A helical binder facing a surface of mixed chemistry has to cover greasy side chains while leaving nearby charges and backbone groups with partners or with water. The target here, a bacteriophage CI repressor protein from Leptospira (possibly just one domain of it), poses that problem with a site of helices and loops where aromatic, aliphatic and charged residues lie close together.

Target sequence: MEHDNTEIISEEIAERFTYALEYLKKNFGETQNSIASRMKIASSNLSRIANRKIPLTWPMAITFEYVTDVSAEWVFYGKADMFVDKKRGGNFTDDEIRFFTKIKKNAELFKIVKALSMTKSDKYELILNLVLNLNK

The starting binder is a 69-residue minibinder that meets the site with two helices and a leading loop.

Starting sequence: MSERDDGGLTRRQRILIAAANGLAAFERYLEGKESGNASPEEIEEAAFIARFAYRTVMRLLEEEERERQ

Folding the sequences together gives this model.
Amino acid sequence: MEHDNTEIISEEIAERFTYALEYLKKNFGETQNSIASRMKIASSNLSRIANRKIPLTWPMAITFEYVTDVSAEWVFYGKADMFVDKKRGGNFTDDEIRFFTKIKKNAELFKIVKALSMTKSDKYELILNLVLNLNK
Amino acid sequence: MSERDDGGLTRRQRILIAAANGLAAFERYLEGKESGNASPEEIEEAAFIARFAYRTVMRLLEEEERERQ
Repeated sequence: MEHDNTEIISEEIAERFTYALEYLKKNFGETQNSIASRMKIASSNLSRIANRKIPLTWPMAITFEYVTDVSAEWVFYGKADMFVDKKRGGNFTDDEIRFFTKIKKNAELFKIVKALSMTKSDKYELILNLVLNLNK
Repeated sequence: MSERDDGGLTRRQRILIAAANGLAAFERYLEGKESGNASPEEIEEAAFIARFAYRTVMRLLEEEERERQ
């Protein structure tokens, strides 16, 4: 082997890692800072990996999987499902149903939640600042 | 300071965002089950996203509770 994989930034791995970060943010509101805090690392490590400044190592991918359920094998090799527990998504508990039903039945809250779900993430800061100012 | 700032967002703001995305996925799940136009994979993915979002909201609420000491 001419190289050590820890010194070479694979574009494919960085691309899947970046996709995973954006997927988590878009669908779950997970931020790089929150994920890094749970991984017990500096948030700059995740941003440097996402910006292709340093490579993603296998131990880091395993820690990322533990925290996020994003498969390390998927990130590194593009194989298997993106999430380790995807097949367990079909049976809602009563608490889950009540949570979503309560939001849906509240017409004002439902309108706000639906509008947020249709808004691009780069506009969340503007919207949230507007809401925060209403509490003055 | 009872909440951690994360890119200009408080924990409560992150809870709201997660809840919104989870609700949207829950609605996709219900529509997919009722319409017959969604594949089983699309229905399963929507359910997964909704349940994952719910767990995220519950984790953030639990973290908020611990910080109120």

Each candidate applies a few swaps to the working design, the best so far, and is compared with it. All structures are predicted, and every verdict on binding is computed from their interfaces rather than measured.

## Candidate 1

N21I and F26A alter the binder's first helix. Asn21 hydrogen-bonds to the backbone of target Lys26 and touches Asn27, while binder Phe26 rests against target Phe92 and Phe100. Predicted affinity falls sharply, and the complex cannot be modelled with confidence. Isoleucine's side chain offers no hydrogen bond and alanine has no ring, so either loss could be responsible.

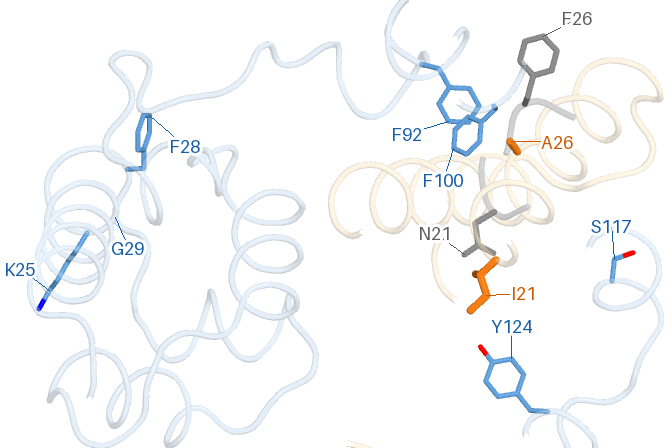
N21I and F26A near target Lys25, Phe28, Phe92 and Phe100, with old side chains gray, new ones orange and target residues blue. The close-ups each come from a single predicted structure, whose polar contacts are dashed; the text counts only contacts that most of the models share.

## Candidate 2

L23F is paired with F26S. Binder Leu23 nestles among target Phe100, Ile103, Phe110 and Val113, beside Phe26 and its aromatic partners. The modelled interaction gets much weaker, with no reliable placement of the binder. A ring may crowd the leucine's niche, and serine probably leaves the target's phenylalanines poorly covered.

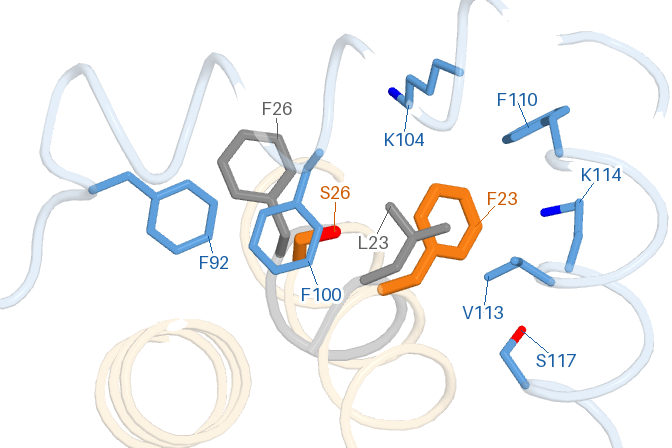
L23F and F26S beside target Phe92, Phe100, Phe110 and Val113.

## Candidate 3

The swaps are I17V, E27Y and I49Y. Binder Ile17 touches target Gly29 and Tyr124, Glu27 lies against target Phe110, and Ile49, on the second helix, meets target Phe28. Predicted affinity falls steeply. No trustworthy complex emerges, so trimming one side chain cannot be separated from enlarging the others.

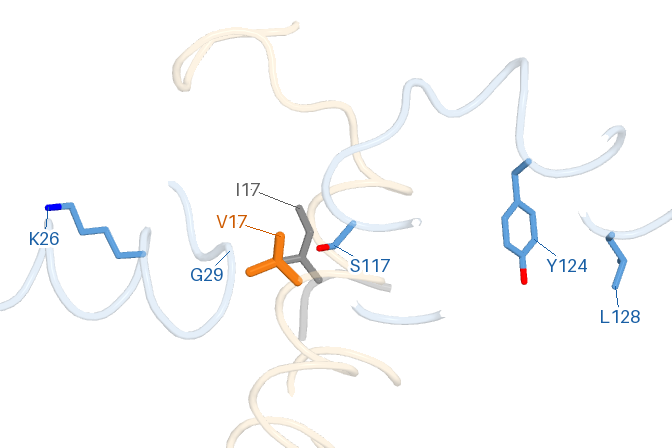
I17V among target Lys26, Gly29, Tyr124 and Leu128.

## Candidate 4

L23I rearranges the leucine in the target's hydrophobic niche. R59I replaces a binder arginine that forms a salt bridge with target Glu30 but also lies against the like-charged Arg38. The result is a far weaker modelled interaction and an uncertain binding mode. Isoleucine's branch near the backbone may fit the niche badly, or losing the bridge may outweigh any relief from repulsion.

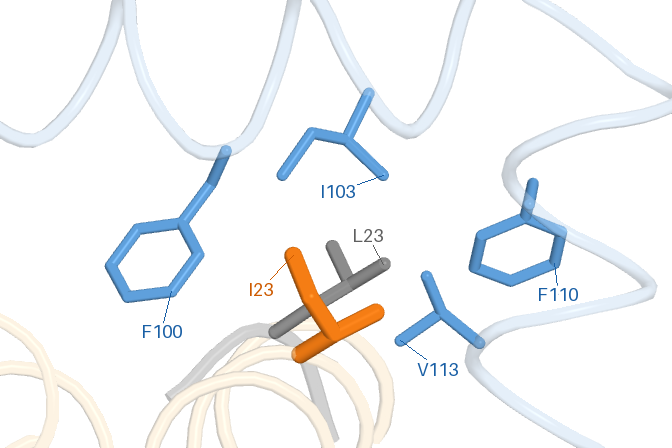
L23I facing target Phe100, Ile103, Phe110 and Val113.

## Candidate 5

I17D puts a charge where the binder touches target Gly29 and Tyr124, and A20M lengthens a side chain that abuts target Val113. Predicted affinity falls a long way, and the binder's position becomes doubtful. Burying a carboxylate is costly, and methionine may lack room where alanine fits. Either could explain the result.

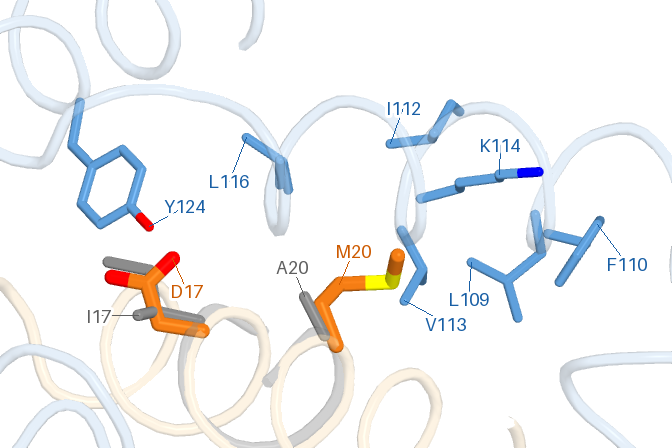
A20M and I17D, laid onto the earlier design's pose, near target Val113, Leu116 and Tyr124.

## Candidate 6

Q13I changes a binder residue touching target Leu128. R51Y replaces an arginine that bridges to target Glu96, leans on Phe92 and hydrogen-bonds to the backbone of Arg88 and Asn91. The modelled interaction gets weaker.

The binder shifts. Ile13 finds no lasting partner, while Tyr51 hydrogen-bonds to target Glu65 and touches Ile62, Tyr66, Lys87 and Glu96. Binder Asp6 and Asn21 lose hydrogen bonds, so the new contacts seem a poor trade for the old arrangement.

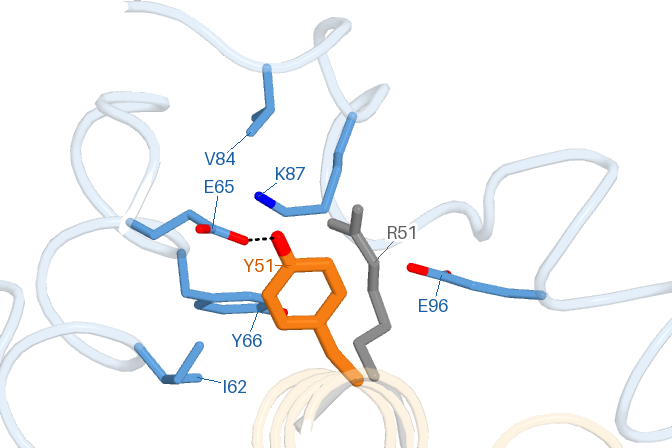
R51Y, with the old binder laid onto the new pose, near target Ile62, Glu65, Tyr66 and Glu96.

## Candidate 7

R14K, F26A and F48R come together. Binder Arg14 only grazes target Gly29, Thr31 and Ser34, Phe26 covers target Phe92 and Phe100, and Phe48 lies against target Phe83 and Lys86. Predicted affinity falls heavily, leaving no dependable model of the complex. The lost rings are likelier causes than the conservative lysine swap, and Arg48 might also be repelled by target Lys86.

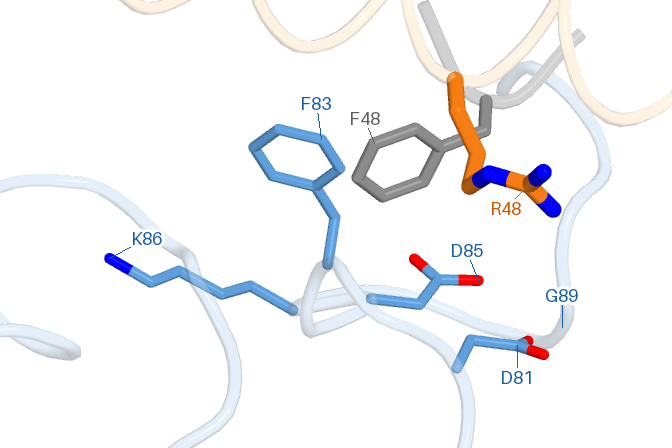
F48R near target Asp81, Phe83, Asp85 and Lys86.

## Candidate 8

I17E accompanies F48R, placing charges where the binder meets target Gly29 and Tyr124 on one side and Phe83 and Lys86 on the other. The modelled interaction becomes much weaker, and the docking is unresolved. Both positions may need nonpolar side chains, though neither swap is tested alone.

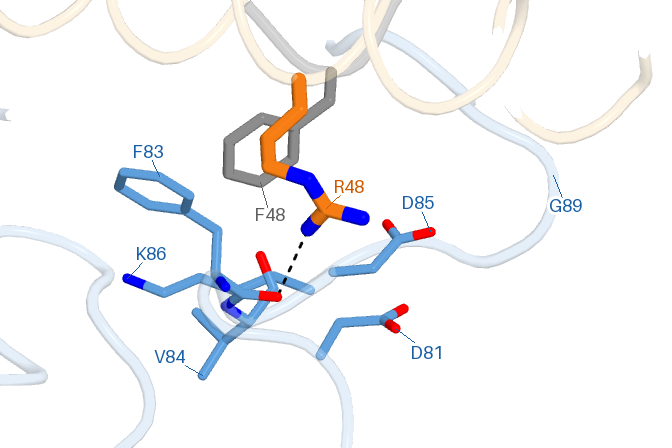
F48R beside target Phe83, Val84, Asp85 and Lys86.

## Candidate 9

F26Y adds a hydroxyl to the binder ring facing target Phe92 and Phe100, and A47F enlarges a second-helix residue that touches target Phe92. Predicted affinity rises, and this becomes the working design.

Tyr26 keeps both aromatic partners, while Phe47 spreads along target Gly90, Asn91 and Phe92. Binder Glu44 also gains contact with target Arg88. Fuller coverage of this loop is a plausible reason, but the gain belongs to the pair of swaps.

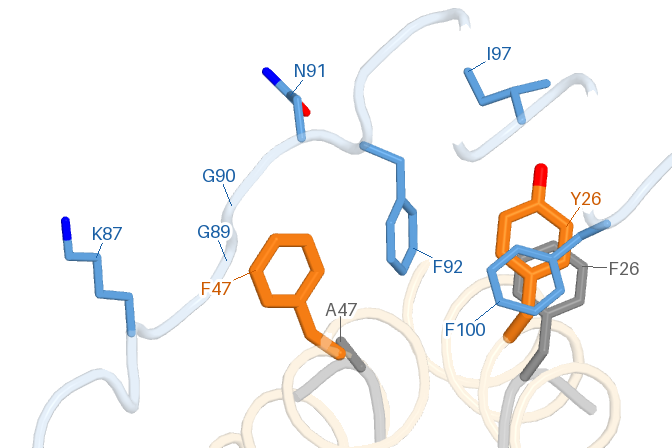
A47F and F26Y around target Gly90, Asn91, Phe92 and Phe100.

## Candidate 10

E41Y changes a binder residue that just brushes target Arg88, and F47N removes the new ring from target Gly90, Asn91 and Phe92. Predicted affinity holds about level, so the working design stays. Tyr41 makes no persistent contact. Asn47 still touches target Phe92 and hydrogen-bonds to the backbone of Gly90, which may compensate for the lost ring.

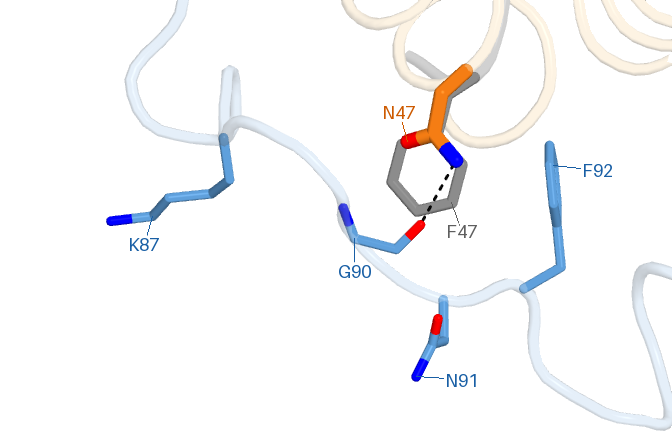
F47N beside target Lys87, Gly90, Asn91 and Phe92.

## Candidate 11

The swaps are Q13E, F52R and E67D. Binder Gln13 now only skims target Tyr124 and Glu125, Phe52 sits against target Leu24, Phe28 and Phe83, and Glu67 has no regular partner. The modelled interaction gets stronger, and all three swaps are carried forward.

Arg52 gives up target Leu24 but keeps Phe28 and Phe83, adding a salt bridge to Glu30 and a hydrogen bond to the backbone of Thr68. Glu13 only grazes target Leu128 and Asp67 stays free, so Arg52 is the likeliest contributor. Its long chain seems to suit a greasy patch with a polar rim.

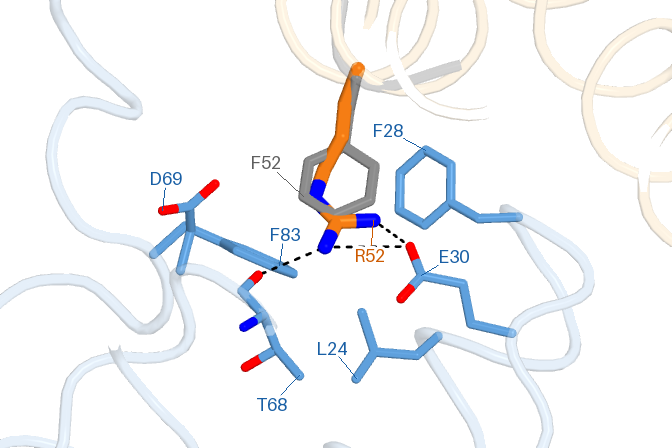
F52R among target Leu24, Phe28, Glu30, Thr68 and Phe83.

## Candidate 12

E13Q restores glutamine at the binder's glancing contact with target Leu128. R52Y replaces the arginine that engages target Phe28, Phe83, Glu30 and Thr68. Predicted affinity rises, making this the working design.

Tyr52 loses the salt bridge but regains target Leu24, keeping both phenylalanines and the bond to the Thr68 backbone. It appears to combine phenylalanine's packing with a hydrogen-bonding tip. Gln13 may contribute too, since it settles against target Tyr124 and Glu125, and binder Arg14 recovers a hydrogen bond to target Ser34.

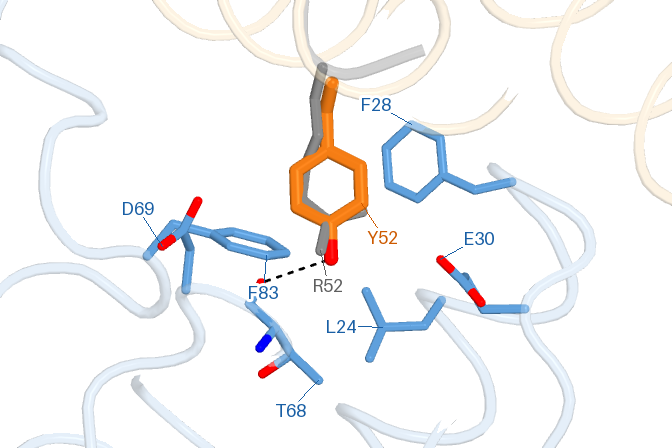
R52Y among target Leu24, Phe28, Glu30, Thr68 and Phe83.

## Candidate 13

S2N, Y26M and R51M are combined. Binder Ser2 has no stable contact, Tyr26 covers target Phe92 and Phe100, and Arg51 binds target Glu96 and the Asn91 backbone. The modelled interaction gets far weaker.

Asn2 remains free and Met26 reaches the same phenylalanines, but Met51 merely touches target Glu96. The lost salt bridge and hydrogen bond are a likely cost, and a flexible thioether may also be a poor substitute for a ring.

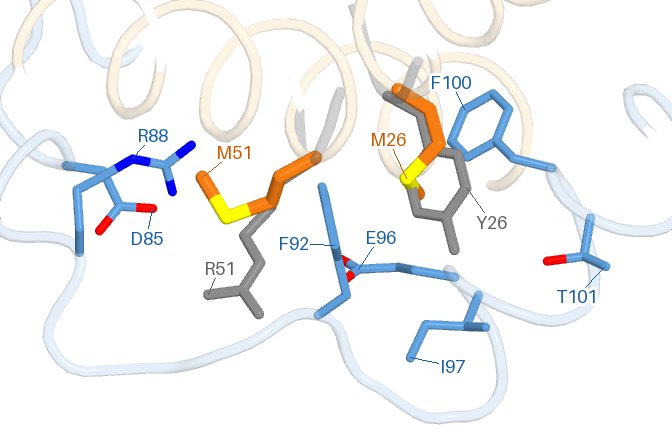
R51M and Y26M near target Phe92, Glu96, Ile97 and Phe100.

## Candidate 14

I17R and A18K alter adjacent binder residues that both rest on target Phe28, with Ile17 also touching Gly29. There is a large fall in predicted affinity, and no credible complex forms. Long cationic side chains probably fit badly in this close, nonpolar contact.

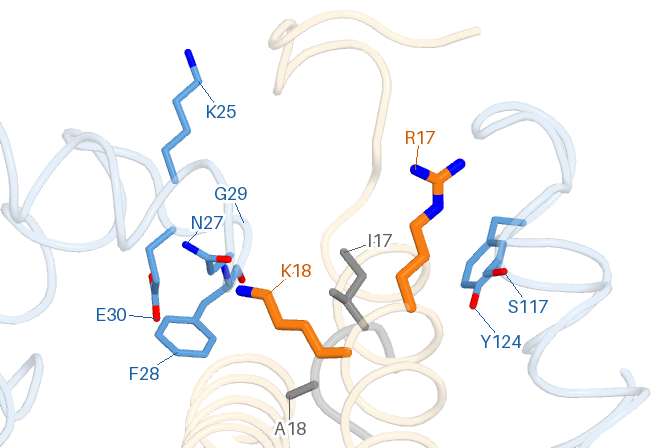
I17R and A18K near target Lys25, Phe28, Gly29 and Glu30.

## Candidate 15

D5R reverses a charge in the binder's loop, which hovers near target Thr31, Gln32, Asn33 and Ser43. F47L shrinks the side chain lying along target Gly89 to Phe92. The modelled interaction is essentially unchanged, and the working design is kept.

Arg5 forms a salt bridge with target Glu125, while Leu47 retains only Phe92. Gains and losses may cancel, or position 47 may simply be tolerant, as asparagine suggested.

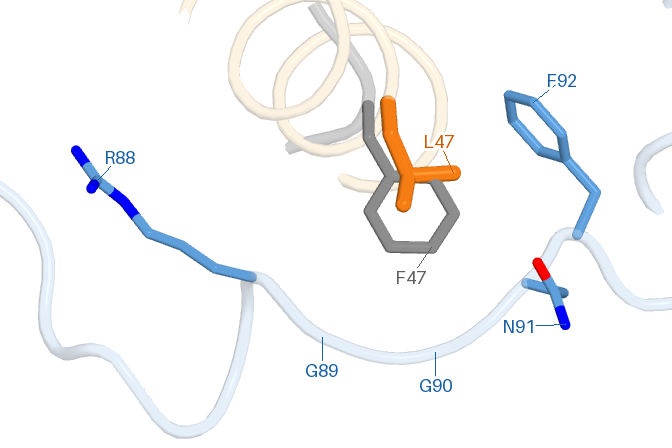
F47L beside target Gly89, Gly90, Asn91 and Phe92.

## Candidate 16

R12Q shortens a binder side chain lying across target Leu128 and Leu132, and Y26S removes the ring from target Phe92 and Phe100. Predicted affinity falls markedly.

Gln12 touches target Tyr124 instead, and Ser26 meets only Ile97. Binder Ala50 loses target Phe100, Arg51 its salt bridge and Asn21 its bond to the target Lys26 backbone. The ring may support the surrounding interface, though R12Q could share the blame.

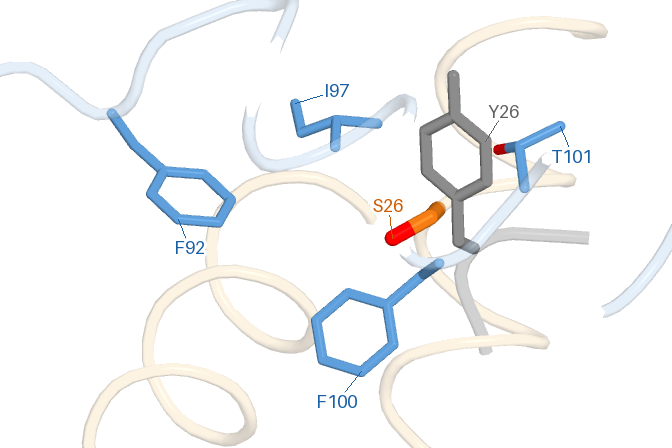
Y26S near target Phe92, Ile97, Phe100 and Thr101.

## Candidate 17

F47N and F48D replace neighbouring binder rings, one along target Gly89 to Phe92 and the other against Phe83 and Lys86. A much weaker modelled interaction follows.

Asn47 again hydrogen-bonds to the target Gly90 backbone and touches Phe92, but Asp48 loses the ring's partners and scarcely reaches target Lys87. Since F47N was tolerated in an earlier candidate, uncovering target Phe83 is the more probable cause.

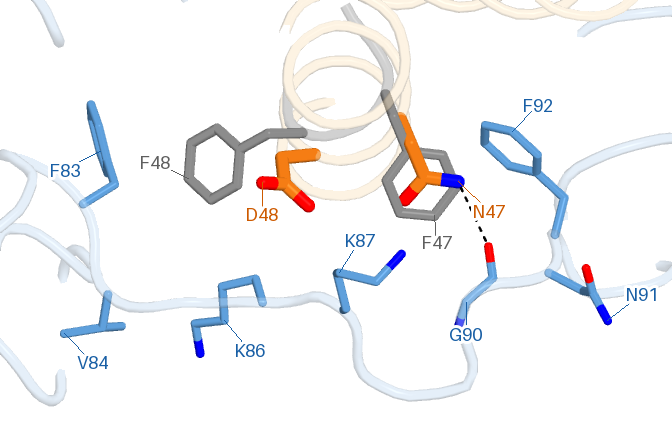
F47N and F48D near target Phe83, Lys86, Lys87, Gly90 and Phe92.

## The final design

Candidate 12 is the best overall, with a confidently modelled interface and a predicted affinity far above the start. Its net swaps are F26Y, A47F, F52Y and E67D, the last making no steady contact with the target.

Final sequence: MSERDDGGLTRRQRILIAAANGLAAYERYLEGKESGNASPEEIEEAFFIARYAYRTVMRLLEEEERDRQ

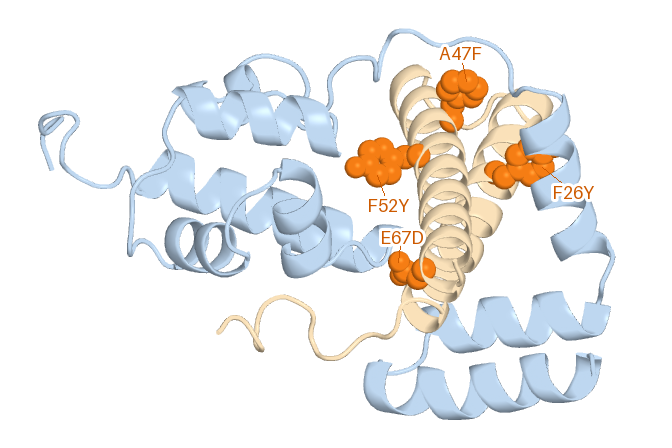
The whole final complex, with the target pale blue, the binder pale orange and side chains that differ from the start as orange spheres.

## What this target wants

The predictions favor a binder that covers the target's phenylalanines, though swaps always came in groups and each preference is an inference. They point to an aromatic ring at binder position 26 against target Phe92 and Phe100, and phenylalanine at 48 against Phe83. Binder position 52 does best in the models with tyrosine, which covers target Leu24, Phe28 and Phe83 while bonding to the Thr68 backbone. Position 47 is more forgiving, with phenylalanine, leucine and asparagine all touching target Phe92.

The models also favor keeping the binder's Leu23 in its hydrophobic niche, Ile17 and Ile49 against target Phe28, and alanine at 18 and 20. Among polar contacts, they favor Arg51 paired with target Glu96, and probably Asn21 at the target backbone and Arg59 with Glu30.

The changes to avoid, by these predictions, are charges at binder positions 17, 18 and 48, small or non-aromatic residues at 26, and an uncharged residue at 51. Polar groups seem most useful where they reach a partner while the hydrophobic surface beneath them stays covered.